Scientist: How does a small helical binder cover exposed leucines and isoleucines when acidic side chains lie right beside them? That is the problem posed by this site on a DUF2634 domain-containing protein from Myxococcota.

The target sequence is MSDSLGTDLKVEFFANGGADIAWGSGGPVTTTGLATLEQALILRLIISRGDLEELGHPRYGSQVKELIGEPLDRQNLELLRRYARQALKEDPRVEEVSSIVVRPRRSPPGVVELEATVVASTGDTLSLGVSVDLG

The starting binder is RSIFDRLSEEADAVVYESAERLRRGGGSSEKQRRAAAILLKVSPAFRVLFEELPEEDRRAILAAL

Predicted structure:
Amino acid sequence: MSDSLGTDLKVEFFANGGADIAWGSGGPVTTTGLATLEQALILRLIISRGDLEELGHPRYGSQVKELIGEPLDRQNLELLRRYARQALKEDPRVEEVSSIVVRPRRSPPGVVELEATVVASTGDTLSLGVSVDLG
Amino acid sequence: RSIFDRLSEEADAVVYESAERLRRGGGSSEKQRRAAAILLKVSPAFRVLFEELPEEDRRAILAAL
């Protein structure tokens, strides 16, 4: 069931917030299943919608960066949740976005922690988190 | 064996298709290079696929960073 979500190059995430490809003796390491979906969904949240238009993907990404410089009030946090949901639902492997929680970070100001829980096409539940700098 | 041959097209269609479009195109537009630069910054998978691109395309994309 997890194999139906495809195969991708394995990404390792570091404590400093960075990420890189995992390397093995034969070159880049691959991964399958929910890890492939998690990596793709993070990318959909951090790329701005429209940025990949000239590569054939005009709707890939999110509108979350339209909130840069805006106050992190209740209305804008609700809009952030909506933009994140829209971006995640665009992935054909996402059956449902069951929750999105946004938490403004006190330090540094302007950063919001976003946690999403989705149901994959396989029926599995996946939770992912990303920090979005809106300041 | 090429990294493109080892990846399932179903796994990460956008990143893979983006790299393949640049590889097949025989050149890149300014807007395509800017999009590739965005992918370089945020997608570790794209960084690996980037190394399979022709040298002139790689240089132009790096210049767009």
């Amino acid at each position: 069931m997890s194999d139906s979500l495809g195969t991708d190059l394995k990404v390792e995430f570091f404590a400093n917030g960075g990420a890189d490809i995992a390397w093995g003796s034969g070159g880049p390491v691959t991964t399958t299943g929910l890890a492939t979906l998690e990596q793709a969904l993070i990318l959909r949240l951090i790329i701005s919608r429209g940025d990949l238009e000239e590569l054939g993907h005009p709707r890939y990404g999110s509108q979350v960066k339209e909130l840069i410089g805006e106050p992190l009030d209740r209305q804008n946090l609700e809009l952030l949740r909506r933009y994140a949901r829209q971006a995640l639902k665009e992935d054909p492997r996402v059956e449902e976005v069951s929750s999105i929680v946004v938490r403004p970070r006190r330090s540094p100001p302007g950063v919001v922690e976003l946690e999403a829980t989705v149901v994959a096409s396989t029926g599995d539940t996946l939770s992912l988190g990303v920090s979005v700098d809106l300041g | 064996r090429s990294i493109f041959d080892r990846l399932s097209e179903e796994a990460d269609a956008v990143v893979y298709e983006s790299a393949e479009r640049l590889r097949r195109g025989g050149g890149s537009s300014e807007k395509q290079r800017r999009a590739a630069a965005i992918l370089l910054k945020v997608s570790p998978a794209f960084r690996v696929l980037f190394e399979e691109l022709p040298e002139e395309d790689r240089r132009a994309i790096l210049a767009a960073l």

Colleague: All structures here are modelled, and every verdict on binding is a prediction from those models, not a measurement.

Scientist: The first candidate has p.Val15Ile and p.Pro44Glu. Binder Val15 grazes target Leu43, while Pro44 nestles against target Val11, Ala19, Asp20 and Ile21. Do they push predicted affinity up or down?

Colleague: Far down, with no reliable pose. Glutamate may suit that largely nonpolar patch poorly, but the mutations come together.

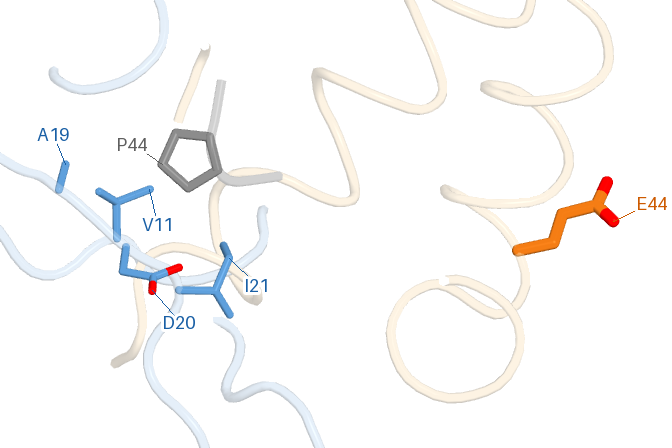
p.Pro44Glu overlaid on the earlier pose near Val11, Ala19, Asp20 and Ile21, with the old side chain gray, the new orange and target residues blue. Here and below, any dashes link polar atoms that lie close in one sampled model; some don't hold up in repeat predictions, and the text doesn't count them.

Scientist: Next are p.Ala11Tyr, p.Gln32Val, p.Ile38Arg and p.Arg47Val. On the target, Ala11 touches Thr7 and Asp8, Gln32 hydrogen-bonds to Glu54's backbone, Ile38 meets Asp51, and Arg47 brushes Ala19 and Asp20. Say whether they raise predicted binding.

Colleague: They lower it, and the placement becomes uncertain. Valine cannot make glutamine's side-chain hydrogen bond, which is one possible cause.

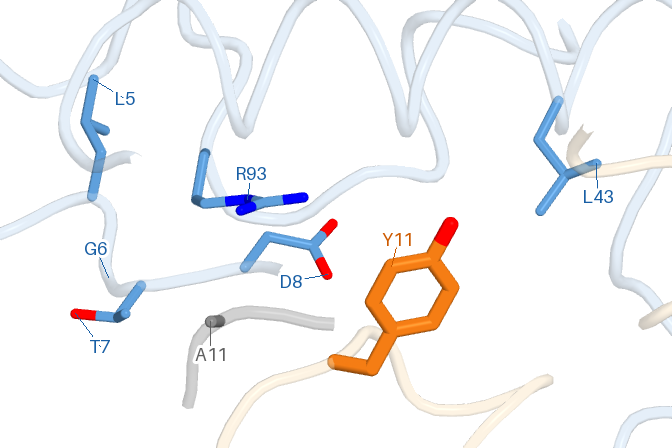
p.Ala11Tyr overlaid on the earlier pose near target Thr7 and Asp8.

Scientist: Binder Arg21 lies against target Leu55 and hydrogen-bonds to its backbone. Is p.Arg21Glu predicted to bind more strongly or weakly?

Colleague: Far more weakly, without a dependable pose. Glutamate cannot donate that bond, and target Glu54 may repel it.

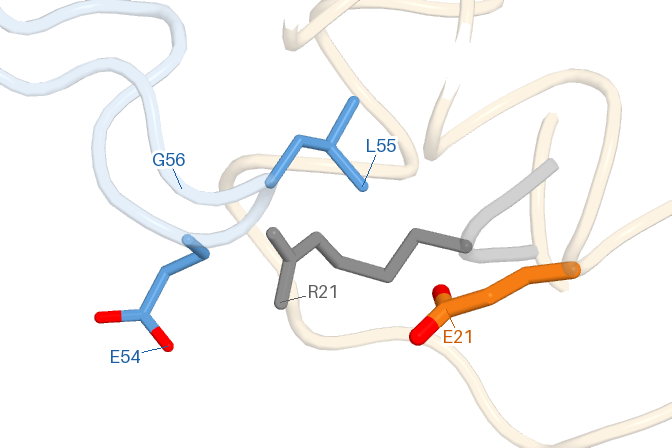
p.Arg21Glu overlaid on the earlier pose near target Glu54, Leu55 and Gly56.

Scientist: Consider p.Glu10Asp with p.Val14Met. Glu10 skims target Leu5 and Arg93; Val14 rests on target His57 and Tyr60. Does modelled affinity go up or down?

Colleague: Up, making this the incumbent. Asp10 only brushes Arg93, while Met14 keeps valine's partners and adds target Leu52. The pose shifts, costing binder Leu7 and Pro44 some contacts. Methionine's longer reach plausibly helps, though neither mutation is tested alone.

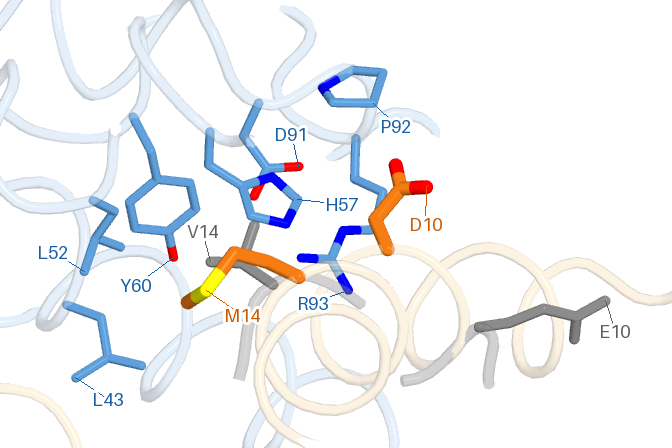
p.Val14Met and p.Glu10Asp with target Leu52, His57, Tyr60 and Arg93.

Scientist: Now p.Asp10Tyr and p.Ser18Leu, where Asp10 grazes target Arg93 and Ser18 sits against target Leu55. Do they raise predicted binding?

Colleague: They lower it sharply, and no convincing pose emerges. Either larger side chain might crowd the interface.

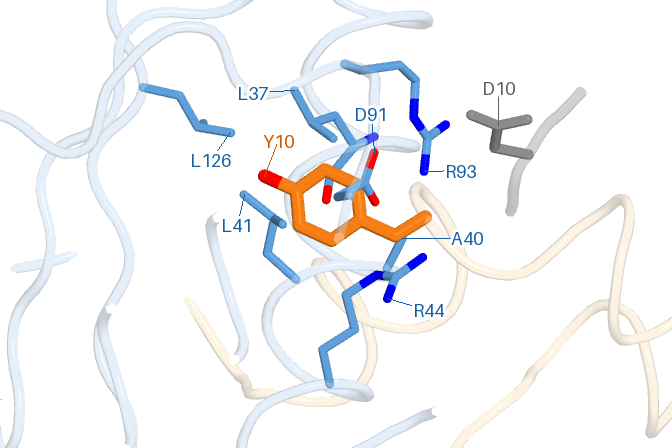
p.Asp10Tyr overlaid on the earlier pose near target Arg44, Asp91 and Arg93.

Scientist: Binder Glu17 leans on target His57. Is p.Glu17Arg stronger or weaker than the incumbent in the model?

Colleague: Much weaker, with no trustworthy placement. Perhaps the histidine's surroundings favor an acid over a long cation.

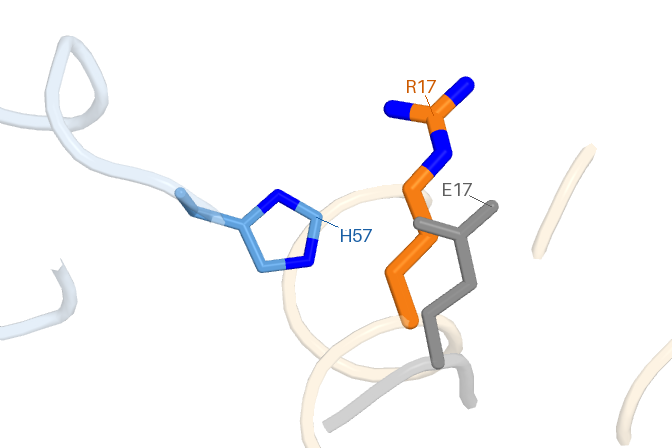
p.Glu17Arg overlaid on the earlier pose beside target His57.

Scientist: Binder Pro44 now contacts target Val11 and Gln39. Which way does p.Pro44Ser push predicted affinity?

Colleague: Steeply down, leaving the pose unresolved. Proline probably supplies both nonpolar packing and a rigid start to helix 4, and serine replaces neither.

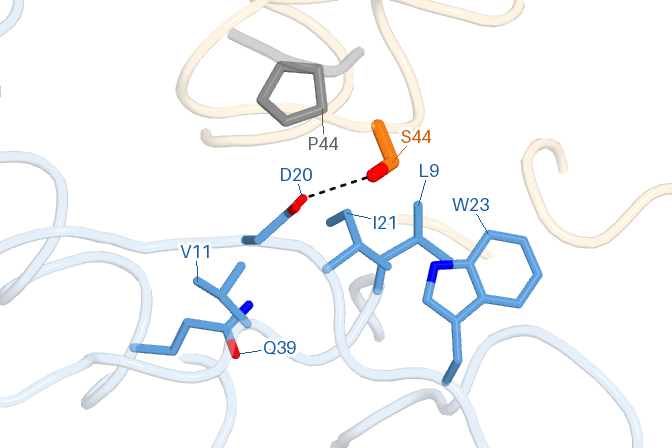
p.Pro44Ser with target Val11, Ile21 and Gln39.

Scientist: Take p.Arg21Gln, at the arginine bonded to target Leu55's backbone. Does it raise computed binding?

Colleague: It lowers it. In a shifted pose, Gln21 still touches Leu55 but lacks the hydrogen bond. Arginine's length and charge may both count.

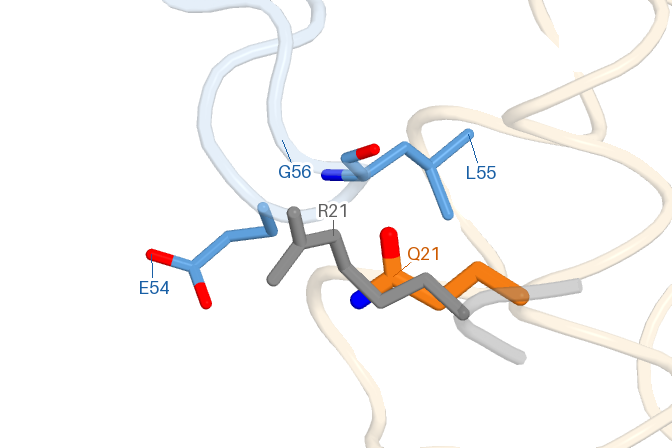
p.Arg21Gln with target Glu54, Leu55 and Gly56.

Scientist: Then p.Arg21Asn changes that same Leu55 contact, alongside p.Ala35Phe, whose alanine tucks against target Leu52 and Leu55. Is the prediction stronger or weaker?

Colleague: Weaker. The binder docks differently, with Asn21 making no lasting contact and Phe35 on target Asp8 and Leu9. The ring may not fit alanine's space, but losing arginine could suffice.

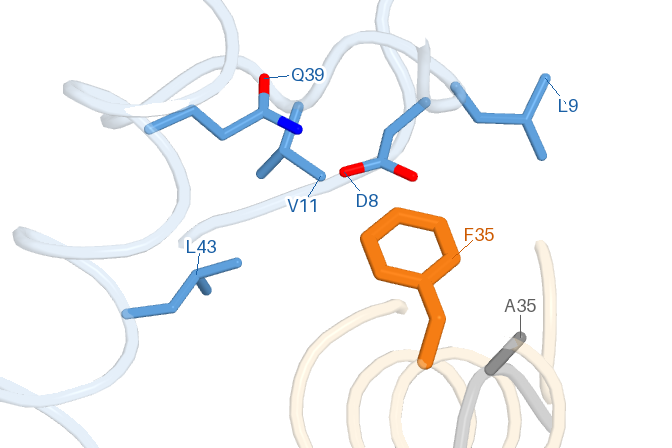
p.Ala35Phe near target Asp8 and Leu9, with the old binder overlaid on the new pose.

Scientist: What about p.Asp10Val and p.Leu22Val? Asp10 brushes target Arg93, and Leu22 covers target Leu55. Is predicted affinity up or down?

Colleague: Far down, and the docking is uncertain. Valine has less reach than leucine and favors helices less, though losing the acid could also matter.

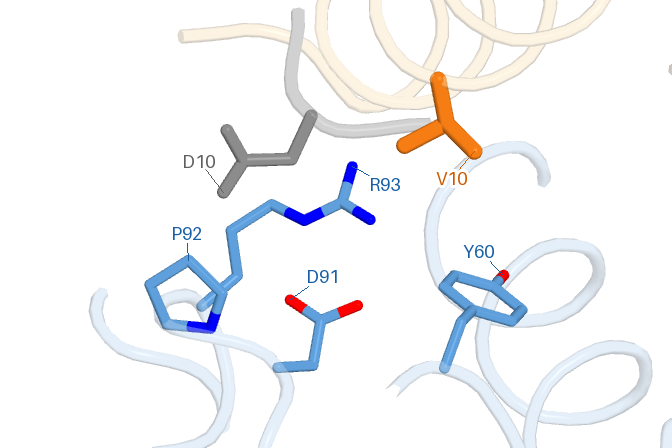
p.Asp10Val overlaid on the earlier pose near target Asp91, Pro92 and Arg93.

Scientist: Binder Ala11, in a loop, now lightly touches target Thr36, Ala40 and Arg93. Say whether p.Ala11Val raises predicted binding.

Colleague: It does, and this becomes the incumbent. Val11 merely grazes Thr36, but the pose shifts and binder Asp12 gains a salt bridge to target Arg93. The benefit looks indirect, perhaps from a branched side chain restraining the loop.

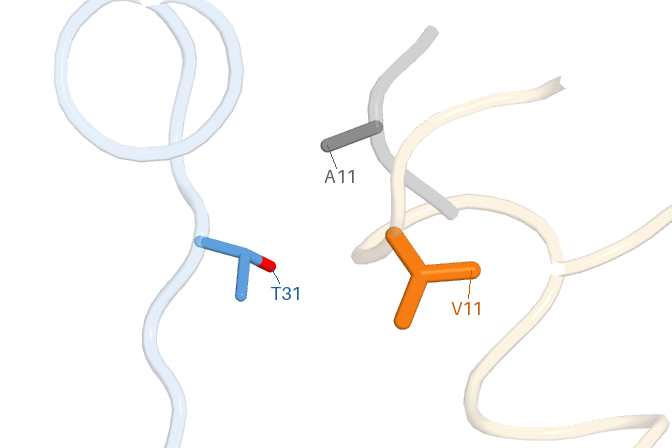
p.Ala11Val near target Thr31, with the old binder overlaid on the new pose.

Scientist: Next come p.Ile38Thr and p.Asp57Glu. Ile38 contacts target Asp51, while Asp57 has no steady partner. Is the modelled binding stronger or weaker?

Colleague: Neither, about on par, so the incumbent stays. Thr38 skims target Ile47 and Asp51, Glu57 remains unengaged, and binder Leu7 regains target Leu9. Position 38 seems not to need isoleucine.

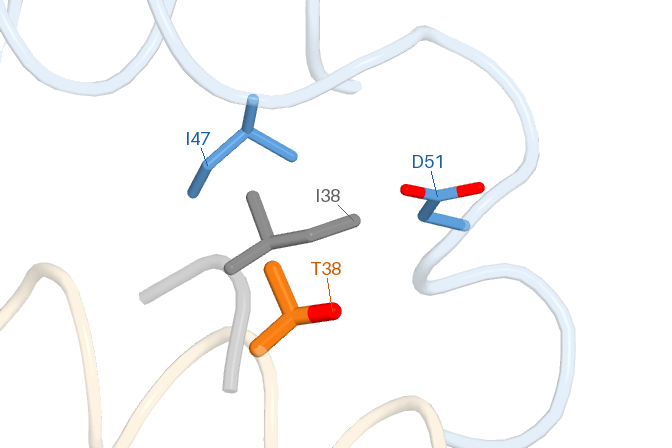
p.Ile38Thr with target Ile47 and Asp51.

Scientist: Now p.Ile38Thr joins p.Ile3Ala, p.Lys41Arg and p.Leu62Arg. Ile38 meets target Asp51 and Leu62 meets target Leu5; Ile3 and Lys41 have no regular partners. Does predicted affinity rise or fall?

Colleague: It rises, and all four carry forward. Thr38 settles against target Ile47, the other three make no lasting contact, and binder Ser43 loses target Leu43. These contacts don't explain the gain or single out a mutation.

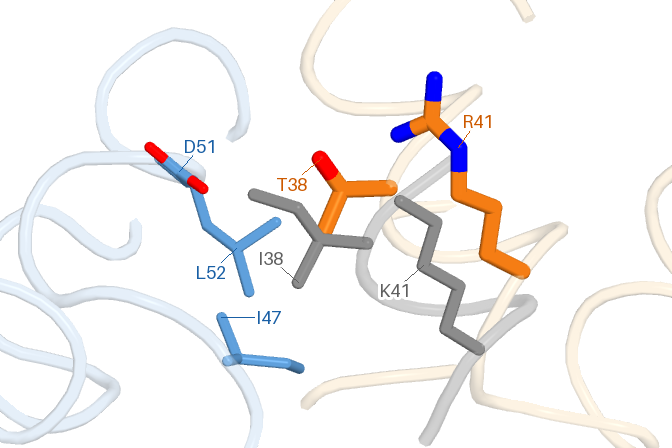
p.Ile38Thr and p.Lys41Arg with target Ile47, Asp51 and Leu52.

Scientist: Here p.Pro44Glu appears alone, with the proline against target Val11, Ala19, Asp20 and Ile21. Does it raise computed binding?

Colleague: It lowers it greatly, leaving no reliable pose. Charge beside Asp20 may hurt, but neutral serine also fares badly, so losing proline is the likelier shared cause.

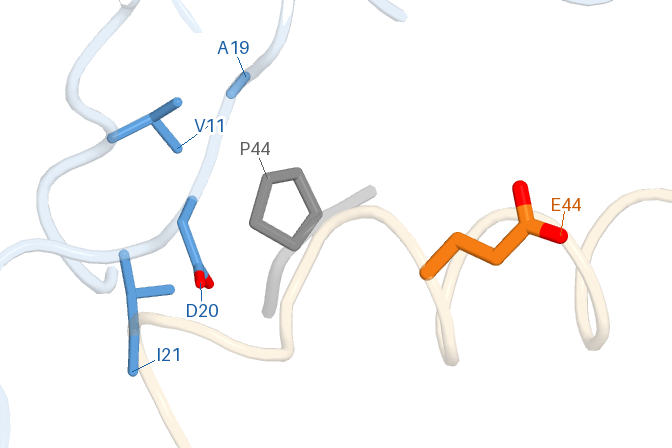
p.Pro44Glu overlaid on the earlier pose near target Val11, Ala19, Asp20 and Ile21.

Scientist: Is p.Glu17Phe, replacing the glutamate on target His57, predicted to be stronger or weaker?

Colleague: Far weaker. The binder adopts another pose, with Phe17 on target Ala19, Leu43, Ile46 and Ile47. Like arginine, phenylalanine removes the acid and adds bulk, and either change could disturb the original fit.

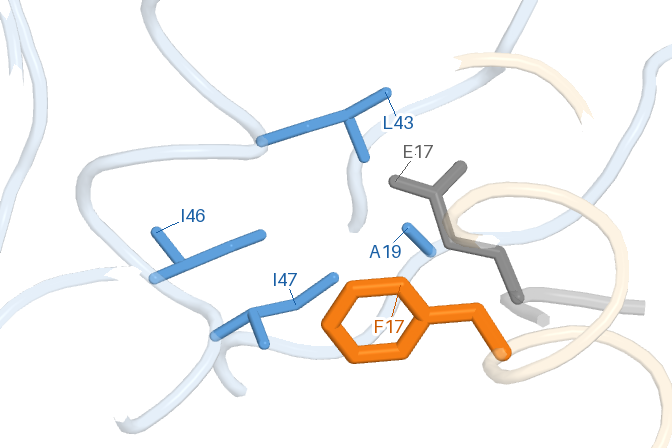
p.Glu17Phe near target Ala19, Leu43, Ile46 and Ile47, with the old binder overlaid on the new pose.

Scientist: Consider p.Met14Ile, p.Ser18Ala, p.Thr38Arg and p.Val48Pro. On the target, Met14 touches Leu52, His57 and Tyr60, Ser18 touches Leu55, Thr38 Ile47, and Val48 Ile21. Is expected affinity up or down?

Colleague: Far down, with no credible placement. Proline within helix 4 could break it, but the other mutations may contribute.

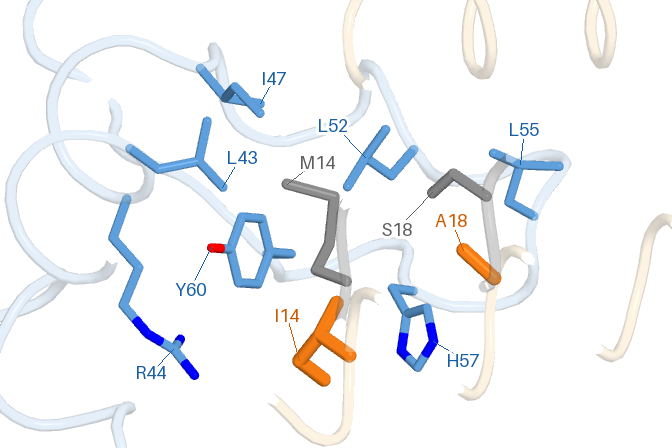
p.Met14Ile and p.Ser18Ala with target Leu52, Leu55, His57 and Tyr60.

Scientist: Take p.Asp12Met, p.Arg21Leu, p.Lys31Gln and p.Val42Ala. Asp12 pairs with target Arg93 and makes a backbone hydrogen bond with target Asp8, despite their like charges. Arg21 rests on target Leu55, Lys31 on Glu54, and Val42 on Leu43, Ile46 and Ile47. Do they raise predicted binding?

Colleague: They lower it drastically, and the pose is undetermined. Losing the salt bridge and shrinking a hydrophobic contact could both hurt, though blame cannot be apportioned.

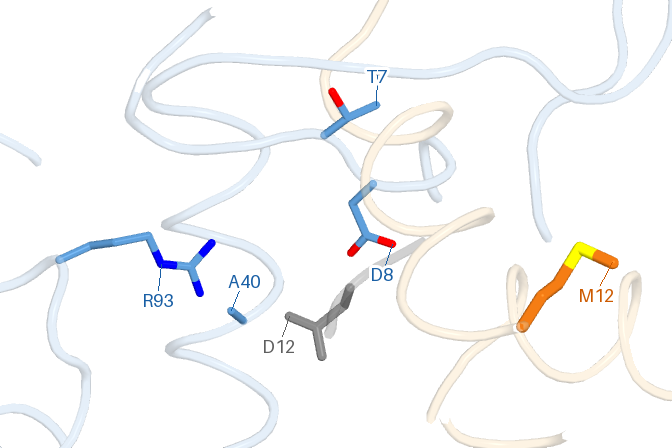
p.Asp12Met overlaid on the earlier pose near target Asp8 and Arg93.

Scientist: Which design comes out best?

Colleague: The incumbent carrying p.Ile3Ala, p.Glu10Asp, p.Ala11Val, p.Val14Met, p.Ile38Thr, p.Lys41Arg and p.Leu62Arg. It is predicted to bind far better than the start, with a confidently modelled interface.

Its sequence is RSAFDRLSEDVDAMVYESAERLRRGGGSSEKQRRAAATLLRVSPAFRVLFEELPEEDRRAIRAAL

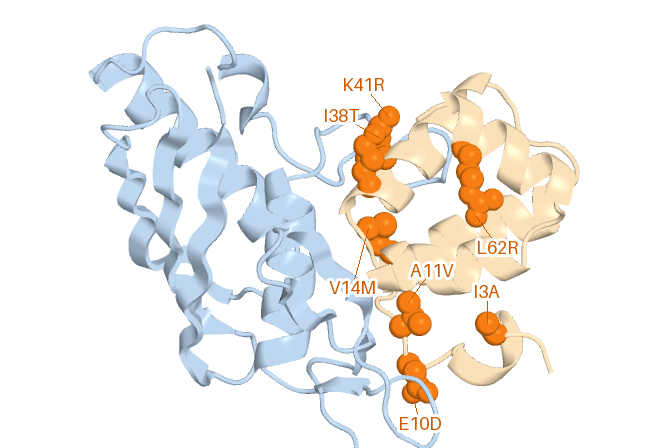
The final complex, with target pale blue, binder pale orange and side chains that differ from the start as orange spheres.

Scientist: So what does this target want?

Colleague: The predictions favor close nonpolar packing with polar edges. Binder Met14, Leu22, Ala35 and Leu39, with small Ser18, cover target Leu52 and Leu55. Binder Val42 and Thr38 meet the patch around target Ile47, while Pro44, Ala45 and Val48 lie on the strands bearing target Leu9, Val11 and Ile21.

At the edges, the models favor binder Glu17 by target His57 and Arg21 by target Leu55, although that arginine's hydrogen bond is absent from the final model. Binder Gln32 bonds to target Glu54's backbone, and binder Val11 seems to help Asp12 reach target Arg93.

The clearest predicted warnings are against replacing binder Pro44, Glu17 or Arg21. Extra bulk at binder positions 18 and 35, and proline at 48, also look risky, though that evidence comes only from combined mutations.